# Redesigning an antibody against a bacterial SRPBCC family protein

The surface this antibody covers is a patchwork of glycine-rich loops, short stretches of strand and the sides of helices, with hydrophobic and charged side chains lying close together. It belongs to a bacterial SRPBCC family protein, and the binder is an Fv, the paired variable domains of a heavy and a light chain. Every structure and every effect on binding here is a computational call, not a measurement.

Target sequence: MTDSITLGVSLACPWDKALAFLSDPAHMPQWASGLGGSLTQEDGQWIAEGPLGRVSIRFEPPNDLGVLDHTVTLPDGQQSYNPMRLIRDAGGSACILLFTLLRQPGVRDEQFQADADWVRKDLATLKALLGQD

Starting binder: VH: DVQLQESGPSLVKPSQTLSLTCSVTGDVKKLGFLSWIRKFPGNRLEYMGYVGNIDNPYYNPSLKSRISITRDTSKNQYYLDLNSVTTEDTATYYCANLARGYWGQGTLVTVSA VL: DIVLTQSPATLSVTPGNSVSLSCRASQSSSKLFHWYQQKSHESPRLLIKYASKRHSGIPSRFRGRGRGTRFRLSINSVETEDFGMYFCQQLDREHSTFGGGTKLEIK

In silico complex, binder last:
């Protein structure tokens, strides 16, 4: 069984606008601190620089269900699946982004918590980027 | 190609802040991340941390309370500040982009009374 | 942190002979593993990236292999320009550690 932690952030942005922003892979380097430079597209995969080398990213196809999953592949073929869901707020002027961090095999508690802290920082960056009310 | 060069004082007194600059020239838009690494006397290398496009740096836990890595994109410069230095911080300091294998020439910083 | 132990600390070789340098990780590691050469008064020079891929401009006499906790750098037919320090590096997520180095010197 895979251990996990679900992290969330409230976005002061209508669901449709947040989805459009987050569904465009070119925006990810603006909030995901593990990606440098611009994403470029190559044969249906997006390529970026990570701090440790070239990475590729496969995104969930565009949809209107709020599914924003992506899988990062490191140069050695290791993969990291990052499920993300955008949740509608009943009021319509805000939405909630959920990121479920999955513990990879062999990751100790200290590292898993450090990874979660890293994701919290990225979500805070995204919250600031999309504004808040 | 990208060229990296460290600059700053070669002598710092104990308890002061060691401040270094990494200047980037050439195809600067290719540089996604900038790391700082130091080499102690006796050839031990220590990874210090990095900063990328977003101001959310990573720091080596052993240095976390003392280190700051920042950037000024208008000047194509990156900065290392290491607070409260002791003689054990004497080392050659390098800036590098590890993903592409670019390294500066290194600068020796001696911490001495 | 993953501790990297390089062996031997010093390796004496006659030019023309072949050598193999070892790097052992304290925990199982990915192939995000690099090898560097550093000569006196120079910056580290990247030789092998991702355990086995030669960096641009590196002669074919340098070869890397390994996985898990054991990694090796081979130098076939050592040339006089190859003497110096060799370091292994592992990269795990956002952190990195280096081995203590192997000095390759003329016998």
């Amino acid at each position: 069984m895979t251990d996990s932690i679900t992290l969330g952030v409230s976005l002061a942005c209508p669901w449709d606008k947040a989805l459009a922003f987050l569904s465009d892979p070119a925006h990810m380097p603006q909030w995901a601190s593990g990606l440098g430079g611009s994403l470029t597209q190559e044969d249906g995969q997006w390529i970026a620089e990570g701090p440790l080398g070239r990475v590729s990213i496969r995104f969930e196809p565009p949809n209107d269900l709020g599914v924003l999953d992506h899988t990062v592949t490191l140069p050695d073929g290791q993969q990291s699946y990052n499920p993300m869901r955008l949740i509608r707020d009943a009021g319509g002027s805000a939405c909630i982004l959920l990121f479920t961090l999955l513990r990879q095999p062999g990751v100790r508690d200290e590292q898993f918590q450090a990874d979660a802290d890293w994701v919290r920082k990225d979500l805070a960056t995204l919250k600031a980027l999309l504004g808040q009310d | 190609d990208v060229q990296l060069q460290e600059s700053g004082p070669s002598l710092v007194k104990p308890s002061q802040t060691l401040s270094l600059t990494c200047s980037v020239t050439g195809d600067v838009k290719k540089l996604g991340f900038l790391s700082w690494i130091r080499k102690f006397p006796g050839n031990r290398l220590e990874y210090m941390g990095y900063v990328g496009n977003i101001d959310n740096p990573y720091y080596n836990p052993s240095l976390k309370s003392r280190i700051s890595i920042t950037r000024d994109t208008s000047k194509n410069q990156y900065y290392l500040d290491l607070n409260s230095v002791t003689t054990e911080d004497t080392a050659t300091y390098y800036c590098a982009n590890l993903a592409r294998g670019y390294w500066g020439q290194g600068t020796l910083v001696t911490v001495s009374a | 942190d993953i501790v990297l132990t390089q062996s031997p600390a010093t390796l004496s070789v006659t030019p023309g002979n072949s050598v193999s340098l070892s790097c052992r990780a304290s925990q199982s590691s990915s192939k995000l593993f690099h090898w560097y050469q550093q000569k006196s008064h120079e910056s580290p020079r990247l030789l092998i990236k991702y355990a086995s891929k030669r960096h641009s401009g590196i002669p074919s006499r340098f070869r890397g292999r390994g996985r898990g906790t054991r990694f090796r750098l081979s130098i076939n037919s050592v040339e006089t320009e190859d003497f110096g320090m060799y370091f292994c590096q592992q990269l795990d997520r956002e952190h990195s550690t280096f081995g203590g180095g192997t000095k390759l010197e003329i016998k």

Numbering runs sequentially along each chain rather than following an antibody scheme. Binder residues are marked heavy or light, and unmarked residues belong to the target.

At the start, heavy Phe33 lies across Gly34 to Gly36 and Glu49 to Pro51, while heavy Arg100 forms a salt bridge with Glu49. Heavy CDR2 reaches Ser33 and Trp118, and the light chain meets Leu52, Pro75 and Asp76. Each trial is compared with the baseline, the best design so far.

## Trial 1: heavy Ala99 to Arg, light Ser30 to Arg

Does this variant bind more tightly than the baseline?

Prediction: No, far less tightly.

Heavy Ala99 sits at the edge of the Glu49 to Gly53 segment, and light Ser30 hydrogen bonds to Asp76. The variant has no reliable docking pose, so its contacts are unknown. Arginine may be too bulky in place of the alanine, but either substitution could be responsible.

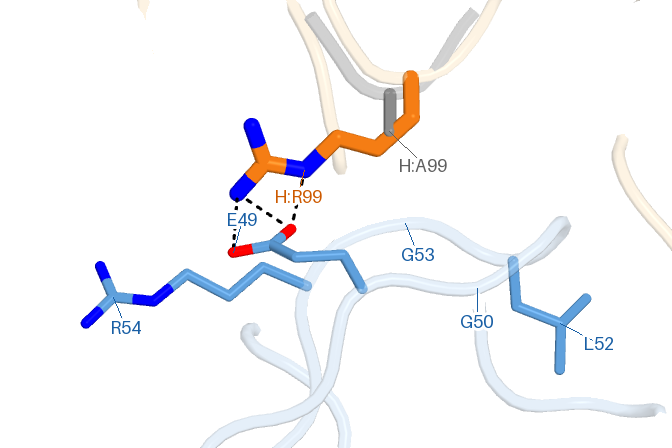
Heavy Ala99 to Arg near Glu49, Gly50 and Leu52, with the old side chain gray, the new one orange and target residues blue. Each close-up shows one of several predicted models, with close polar atoms joined by dashes; a bond that most other predictions lack is treated as absent in the text.

## Trial 2: heavy Asn53 to Arg, heavy Pro57 to Ile

Is this pair positive, negative or null for affinity?

Prediction: Strongly negative, most likely.

Heavy Asn53 only grazes Leu35 to Gly37, and heavy Pro57 only grazes Trp118. After the change, the antibody cannot be placed with confidence. Such faint starting contacts do not explain the loss.

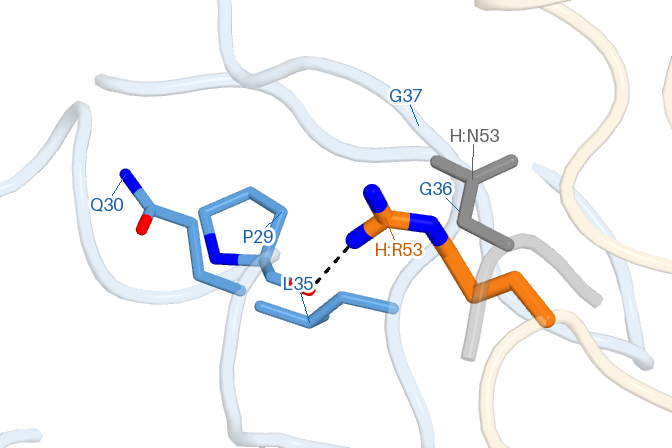
Heavy Asn53 to Arg beside Leu35, Gly36 and Gly37.

## Trial 3: heavy Tyr50 to Lys, light Asp92 to Gly

Do these substitutions tighten or loosen the modelled complex?

Prediction: They loosen it.

Heavy Tyr50 rests against Pro51, a favorable pairing of aromatic ring and proline. Lysine offers a hydrogen bond to that proline's backbone instead. The antibody shifts, and heavy Phe33 loses Gly34, Leu35 and Glu49. Light position 92 skims Leu52 either way, so the missing ring is the likelier cause.

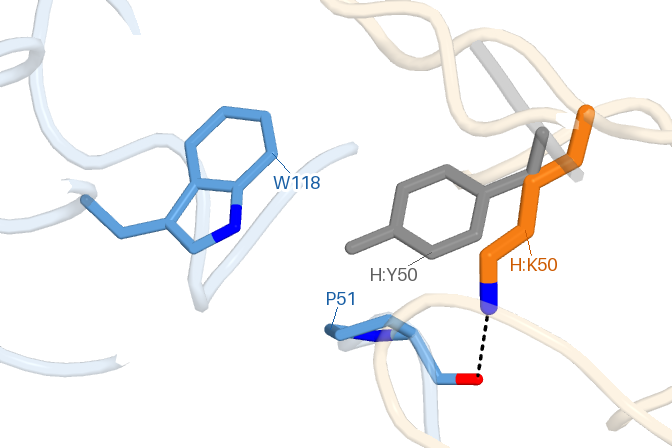
Heavy Tyr50 to Lys, with Pro51 and Trp118.

## Trial 4: heavy Pro57 to Leu, light Leu91 to Ile

Is the binder improved by this pair?

Prediction: It appears not; binding worsens greatly.

Light Leu91 makes a hydrophobic contact with Leu52, while heavy Pro57 is peripheral. No dependable pose emerges for the variant. Isoleucine branches closer to the backbone than leucine and may fit poorly, though losing the proline could also disturb heavy CDR2.

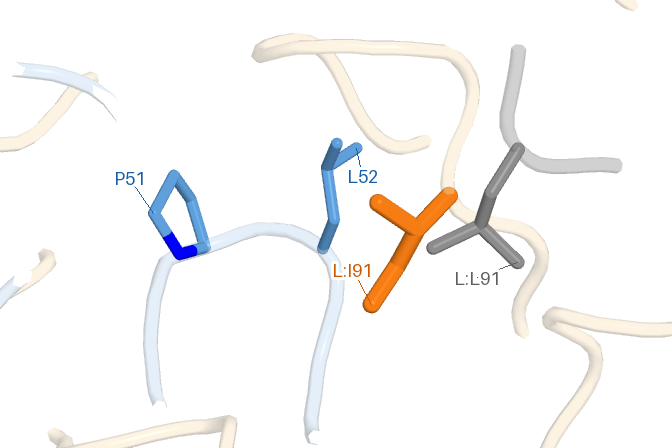
Light Leu91 to Ile near Pro51 and Leu52.

## Trial 5: heavy Asn56 to Arg, light Leu32 to Tyr

How does this variant bind compared with the baseline?

Prediction: It binds more tightly.

Heavy Asn56 hydrogen bonds to Ser33 and touches Lys121. Arginine instead bonds to the backbone of Pro29, Gln30 and Ala32, at the end of a helix, where exposed carbonyls suit a positive hydrogen-bond donor. Light position 32 moves from Pro75 and Asp76 onto Leu52.

The antibody resettles, with heavy Ile54 on Pro29 and light Asp92 hydrogen bonded to Trp118, while heavy Phe33 leaves Gly34 to Gly36. The credit cannot be split, and both substitutions enter the baseline.

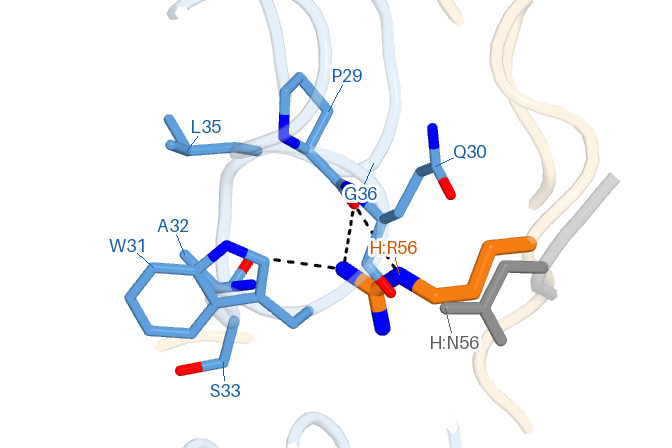
Heavy Asn56 to Arg alongside Pro29, Gln30, Ala32 and Ser33.

## Trial 6: light Ser28 to Lys, light Arg93 to Gly

How does this pair change binding?

Prediction: It erodes binding severely.

Light Arg93 hydrogen bonds to Ser33, leans on Trp118 and forms a salt bridge with Asp122. Glycine keeps none of this, and light Lys28 lacks the serine's backbone hydrogen bond to Glu110. The pose moves, pulling heavy Arg56 off Pro29 and Gln30. Removing such a well-connected side chain from light CDR3 probably accounts for much of the loss.

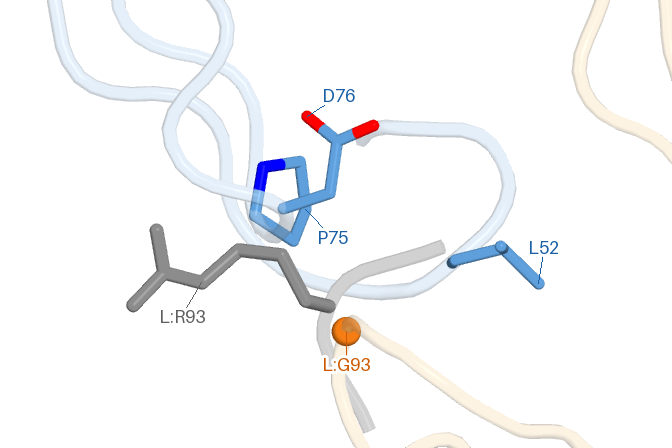
Light Arg93 to Gly, with Leu52, Pro75 and Asp76.

## Trial 7: light Ser30 to Arg, light Arg93 to Trp

Does this variant bind more tightly than the baseline?

Prediction: Yes, more tightly.

Light Ser30, which in this baseline only brushes Gln111, becomes an arginine salt-bridged to Asp115. Light Trp93 gives up the Asp122 salt bridge but keeps contact with Ser33 and Trp118 and adds Leu52 and Leu74. Its broad ring seems well matched to that hydrophobic cluster. Light Tyr32 also reaches Leu74, and heavy Tyr58 gains Trp118.

Both substitutions are carried forward. The result also casts suspicion on heavy Arg99 in trial 1, although the baseline there is different.

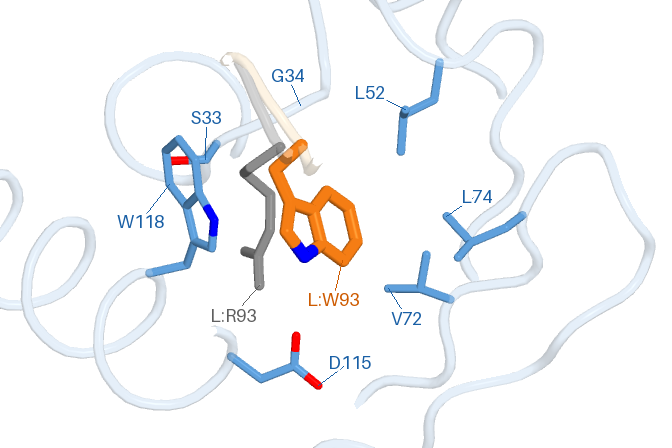
Light Arg93 to Trp among Ser33, Leu52, Leu74 and Trp118.

## Trial 8: heavy Ile54 to Lys, light Leu91 to Pro

Is this pair positive, negative or null for affinity?

Prediction: Strongly negative, most likely.

Heavy Ile54 sits against Pro29. Lysine bonds to that residue's backbone and lies along Trp31 to Ser33, while the pose shifts and heavy Arg56 loses Pro29 and Gln30. The two positive side chains may compete for this spot. Light Pro91 still touches Leu52, but could strain its loop.

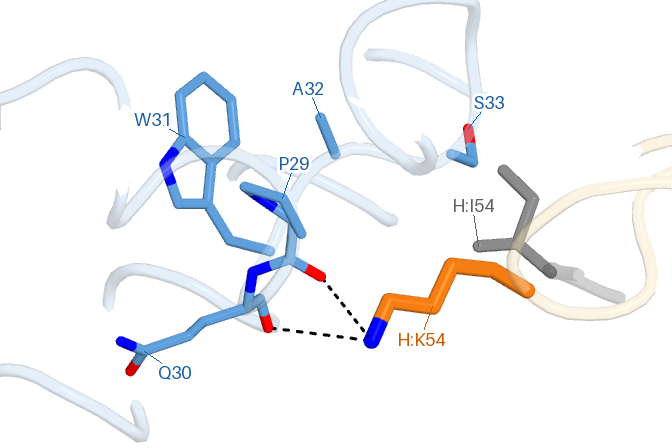
Heavy Ile54 to Lys next to Pro29 through Ser33.

## Trial 9: heavy Leu34 to Trp, heavy Pro57 to Thr

Do these substitutions tighten or loosen the modelled complex?

Prediction: Neither; binding is about the same.

Neither position touches the target consistently, before or after. Heavy CDR2 gains contacts with Gly37 and Ser38, while heavy Arg56 lets go of Gln30 and light Glu94 loses its salt bridge to Lys121. These changes may cancel out. Proline appears dispensable at heavy 57 in this setting, and the baseline stays as it is.

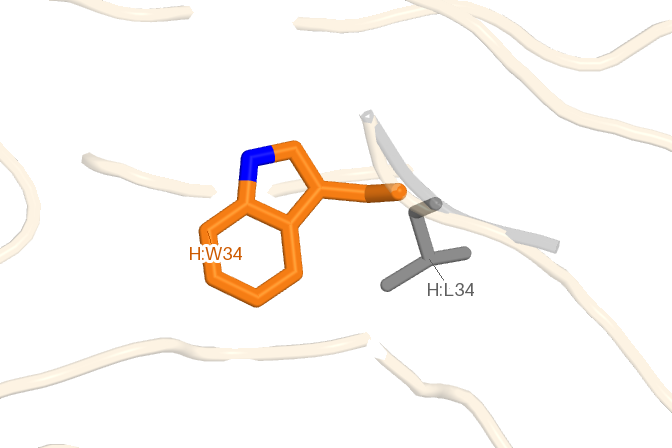
Heavy Leu34 to Trp, with no target residue close enough to draw.

## Trial 10: heavy Ile54 to Lys, heavy Ala99 to Val

Is the binder improved by this pair?

Prediction: It appears not; binding worsens.

Heavy Val99 presses on Pro51 and Gly53, which alanine hardly reaches. Heavy Lys54, however, trades Pro29 for Gln30, and heavy Arg56 again loses its bond to Pro29. The repetition points to the lysine, though valine's own effect remains unknown.

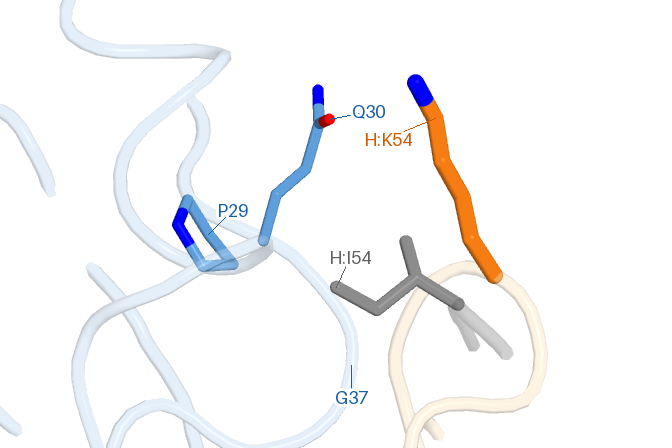
Heavy Ile54 to Lys, with Pro29, Gln30 and Gly37.

## Trial 11: light Tyr50 to Trp, light Glu94 to Ala

How does this variant bind compared with the baseline?

Prediction: It binds much more weakly.

Light Tyr50 hydrogen bonds to the Leu52 backbone and rests on Pro75. Light Glu94 bonds to the Gly34 backbone, touches Ser33 and Trp118, and pairs with Lys121. The variant's placement is too uncertain to read. Alanine cannot replace the glutamate's polar contacts, and tryptophan lacks the tyrosine's hydroxyl, so either change could be costly.

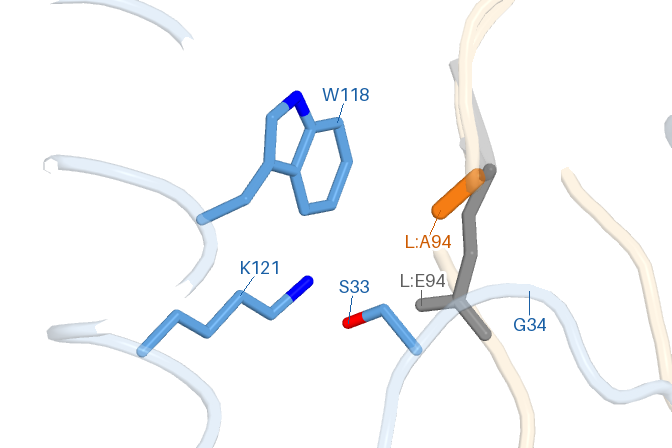
Light Glu94 to Ala near Ser33, Gly34, Trp118 and Lys121.

## Trial 12: heavy Gly52 to Asn, heavy Ile54 to Lys

How does this pair change binding?

Prediction: It erodes binding severely.

Heavy Gly52 lies just within reach of Gly36 and Gly37, whereas asparagine makes no lasting contact. Heavy Lys54 only skims Pro29 and Gly37. The antibody moves, and heavy Arg56 loses Gln30 and Ala32. Every variant with this lysine disturbs the arginine, though adding a side chain at heavy 52 may also reshape the loop.

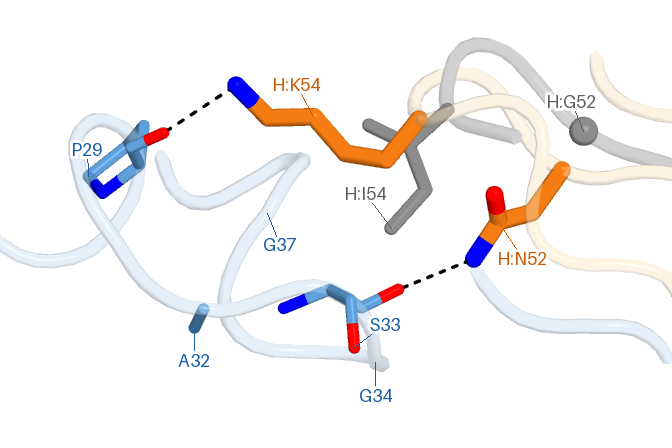
Heavy Gly52 to Asn and heavy Ile54 to Lys, with Pro29, Ala32 and Gly37.

## Trial 13: heavy Arg56 to Pro, heavy Tyr58 to Arg

Does this variant bind more tightly than the baseline?

Prediction: No, far less tightly.

Proline cannot donate the hydrogen bonds that heavy Arg56 makes to Pro29, Gln30 and Ala32, and it ends up against Trp118 and Lys121. Heavy Arg58 still touches Trp118, as the tyrosine does. The pose changes, and the light chain loses Arg108 and Glu110. The missing backbone bonds are the most plausible cause.

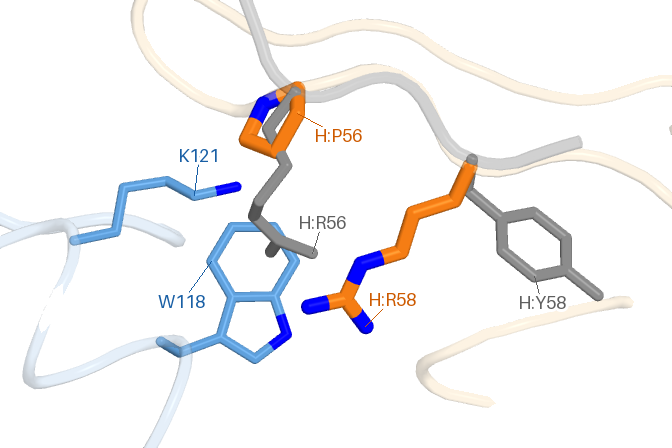
Heavy Arg56 to Pro and heavy Tyr58 to Arg beside Trp118 and Lys121.

## Trial 14: heavy Phe33 to Glu, light Tyr50 to Phe

Is this pair positive, negative or null for affinity?

Prediction: Negative, most likely.

Heavy Phe33 covers Glu49, Gly50 and Pro51. Glutamate keeps Gly50 and Pro51 but loses Glu49, perhaps through charge repulsion. Light Phe50 stays on Pro75 and touches Asp76, but without a hydroxyl it drops the bond to the Leu52 backbone. Heavy Arg100 also comes close to the like-charged Arg54 of the target. Both substitutions may contribute.

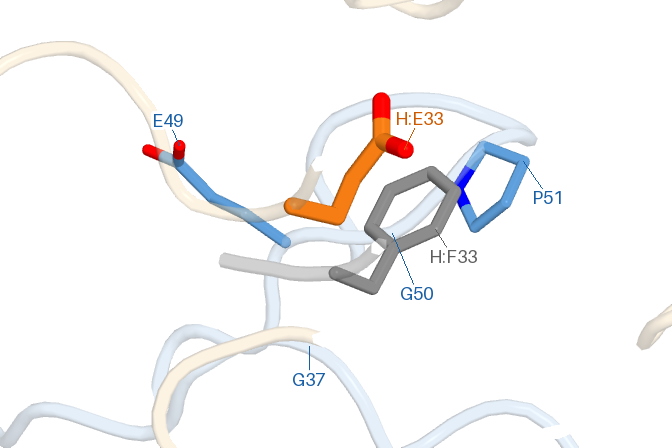
Heavy Phe33 to Glu near Glu49, Gly50 and Pro51.

## The final design

The best design comes from trial 7 and carries heavy Asn56 to Arg, light Ser30 to Arg, light Leu32 to Tyr and light Arg93 to Trp. It is predicted to bind far better than the start, with moderate confidence in the modelled interface.

Final binder: VH: DVQLQESGPSLVKPSQTLSLTCSVTGDVKKLGFLSWIRKFPGNRLEYMGYVGNIDRPYYNPSLKSRISITRDTSKNQYYLDLNSVTTEDTATYYCANLARGYWGQGTLVTVSA VL: DIVLTQSPATLSVTPGNSVSLSCRASQSSRKYFHWYQQKSHESPRLLIKYASKRHSGIPSRFRGRGRGTRFRLSINSVETEDFGMYFCQQLDWEHSTFGGGTKLEIK

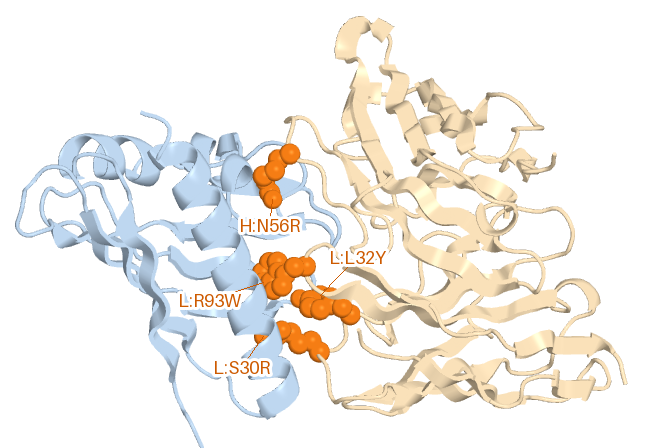
The whole final complex, with the target pale blue, the binder pale orange and side chains that differ from the start as orange spheres.

## What this target wants

Because the substitutions come in pairs, preferences at single positions are inferences. The predictions favor large hydrophobic side chains around Leu52, Leu74 and Trp118, supplied by light Trp93, Tyr32 and Leu91, with heavy Tyr58 alongside. They also favor aromatic rings against the target's prolines: heavy Phe33 and Tyr50 on Pro51, and light Tyr50 on Pro75, with its hydroxyl intact.

Among polar contacts, they favor a long hydrogen-bond donor, heavy Arg56, at the backbone of Pro29, Gln30 and Ala32, with nonpolar heavy Ile54 beside it. Complementary charges complete the interface: light Arg30 with Asp115, heavy Arg100 with Glu49, and light Glu94 with Lys121.

The predictions argue against lysine at heavy 54, charged replacements for the rings on Pro51, and stripping the side chains from light 93 or 94. Reshaping light Leu91, or putting arginine at heavy 53 or 99, also looks best avoided.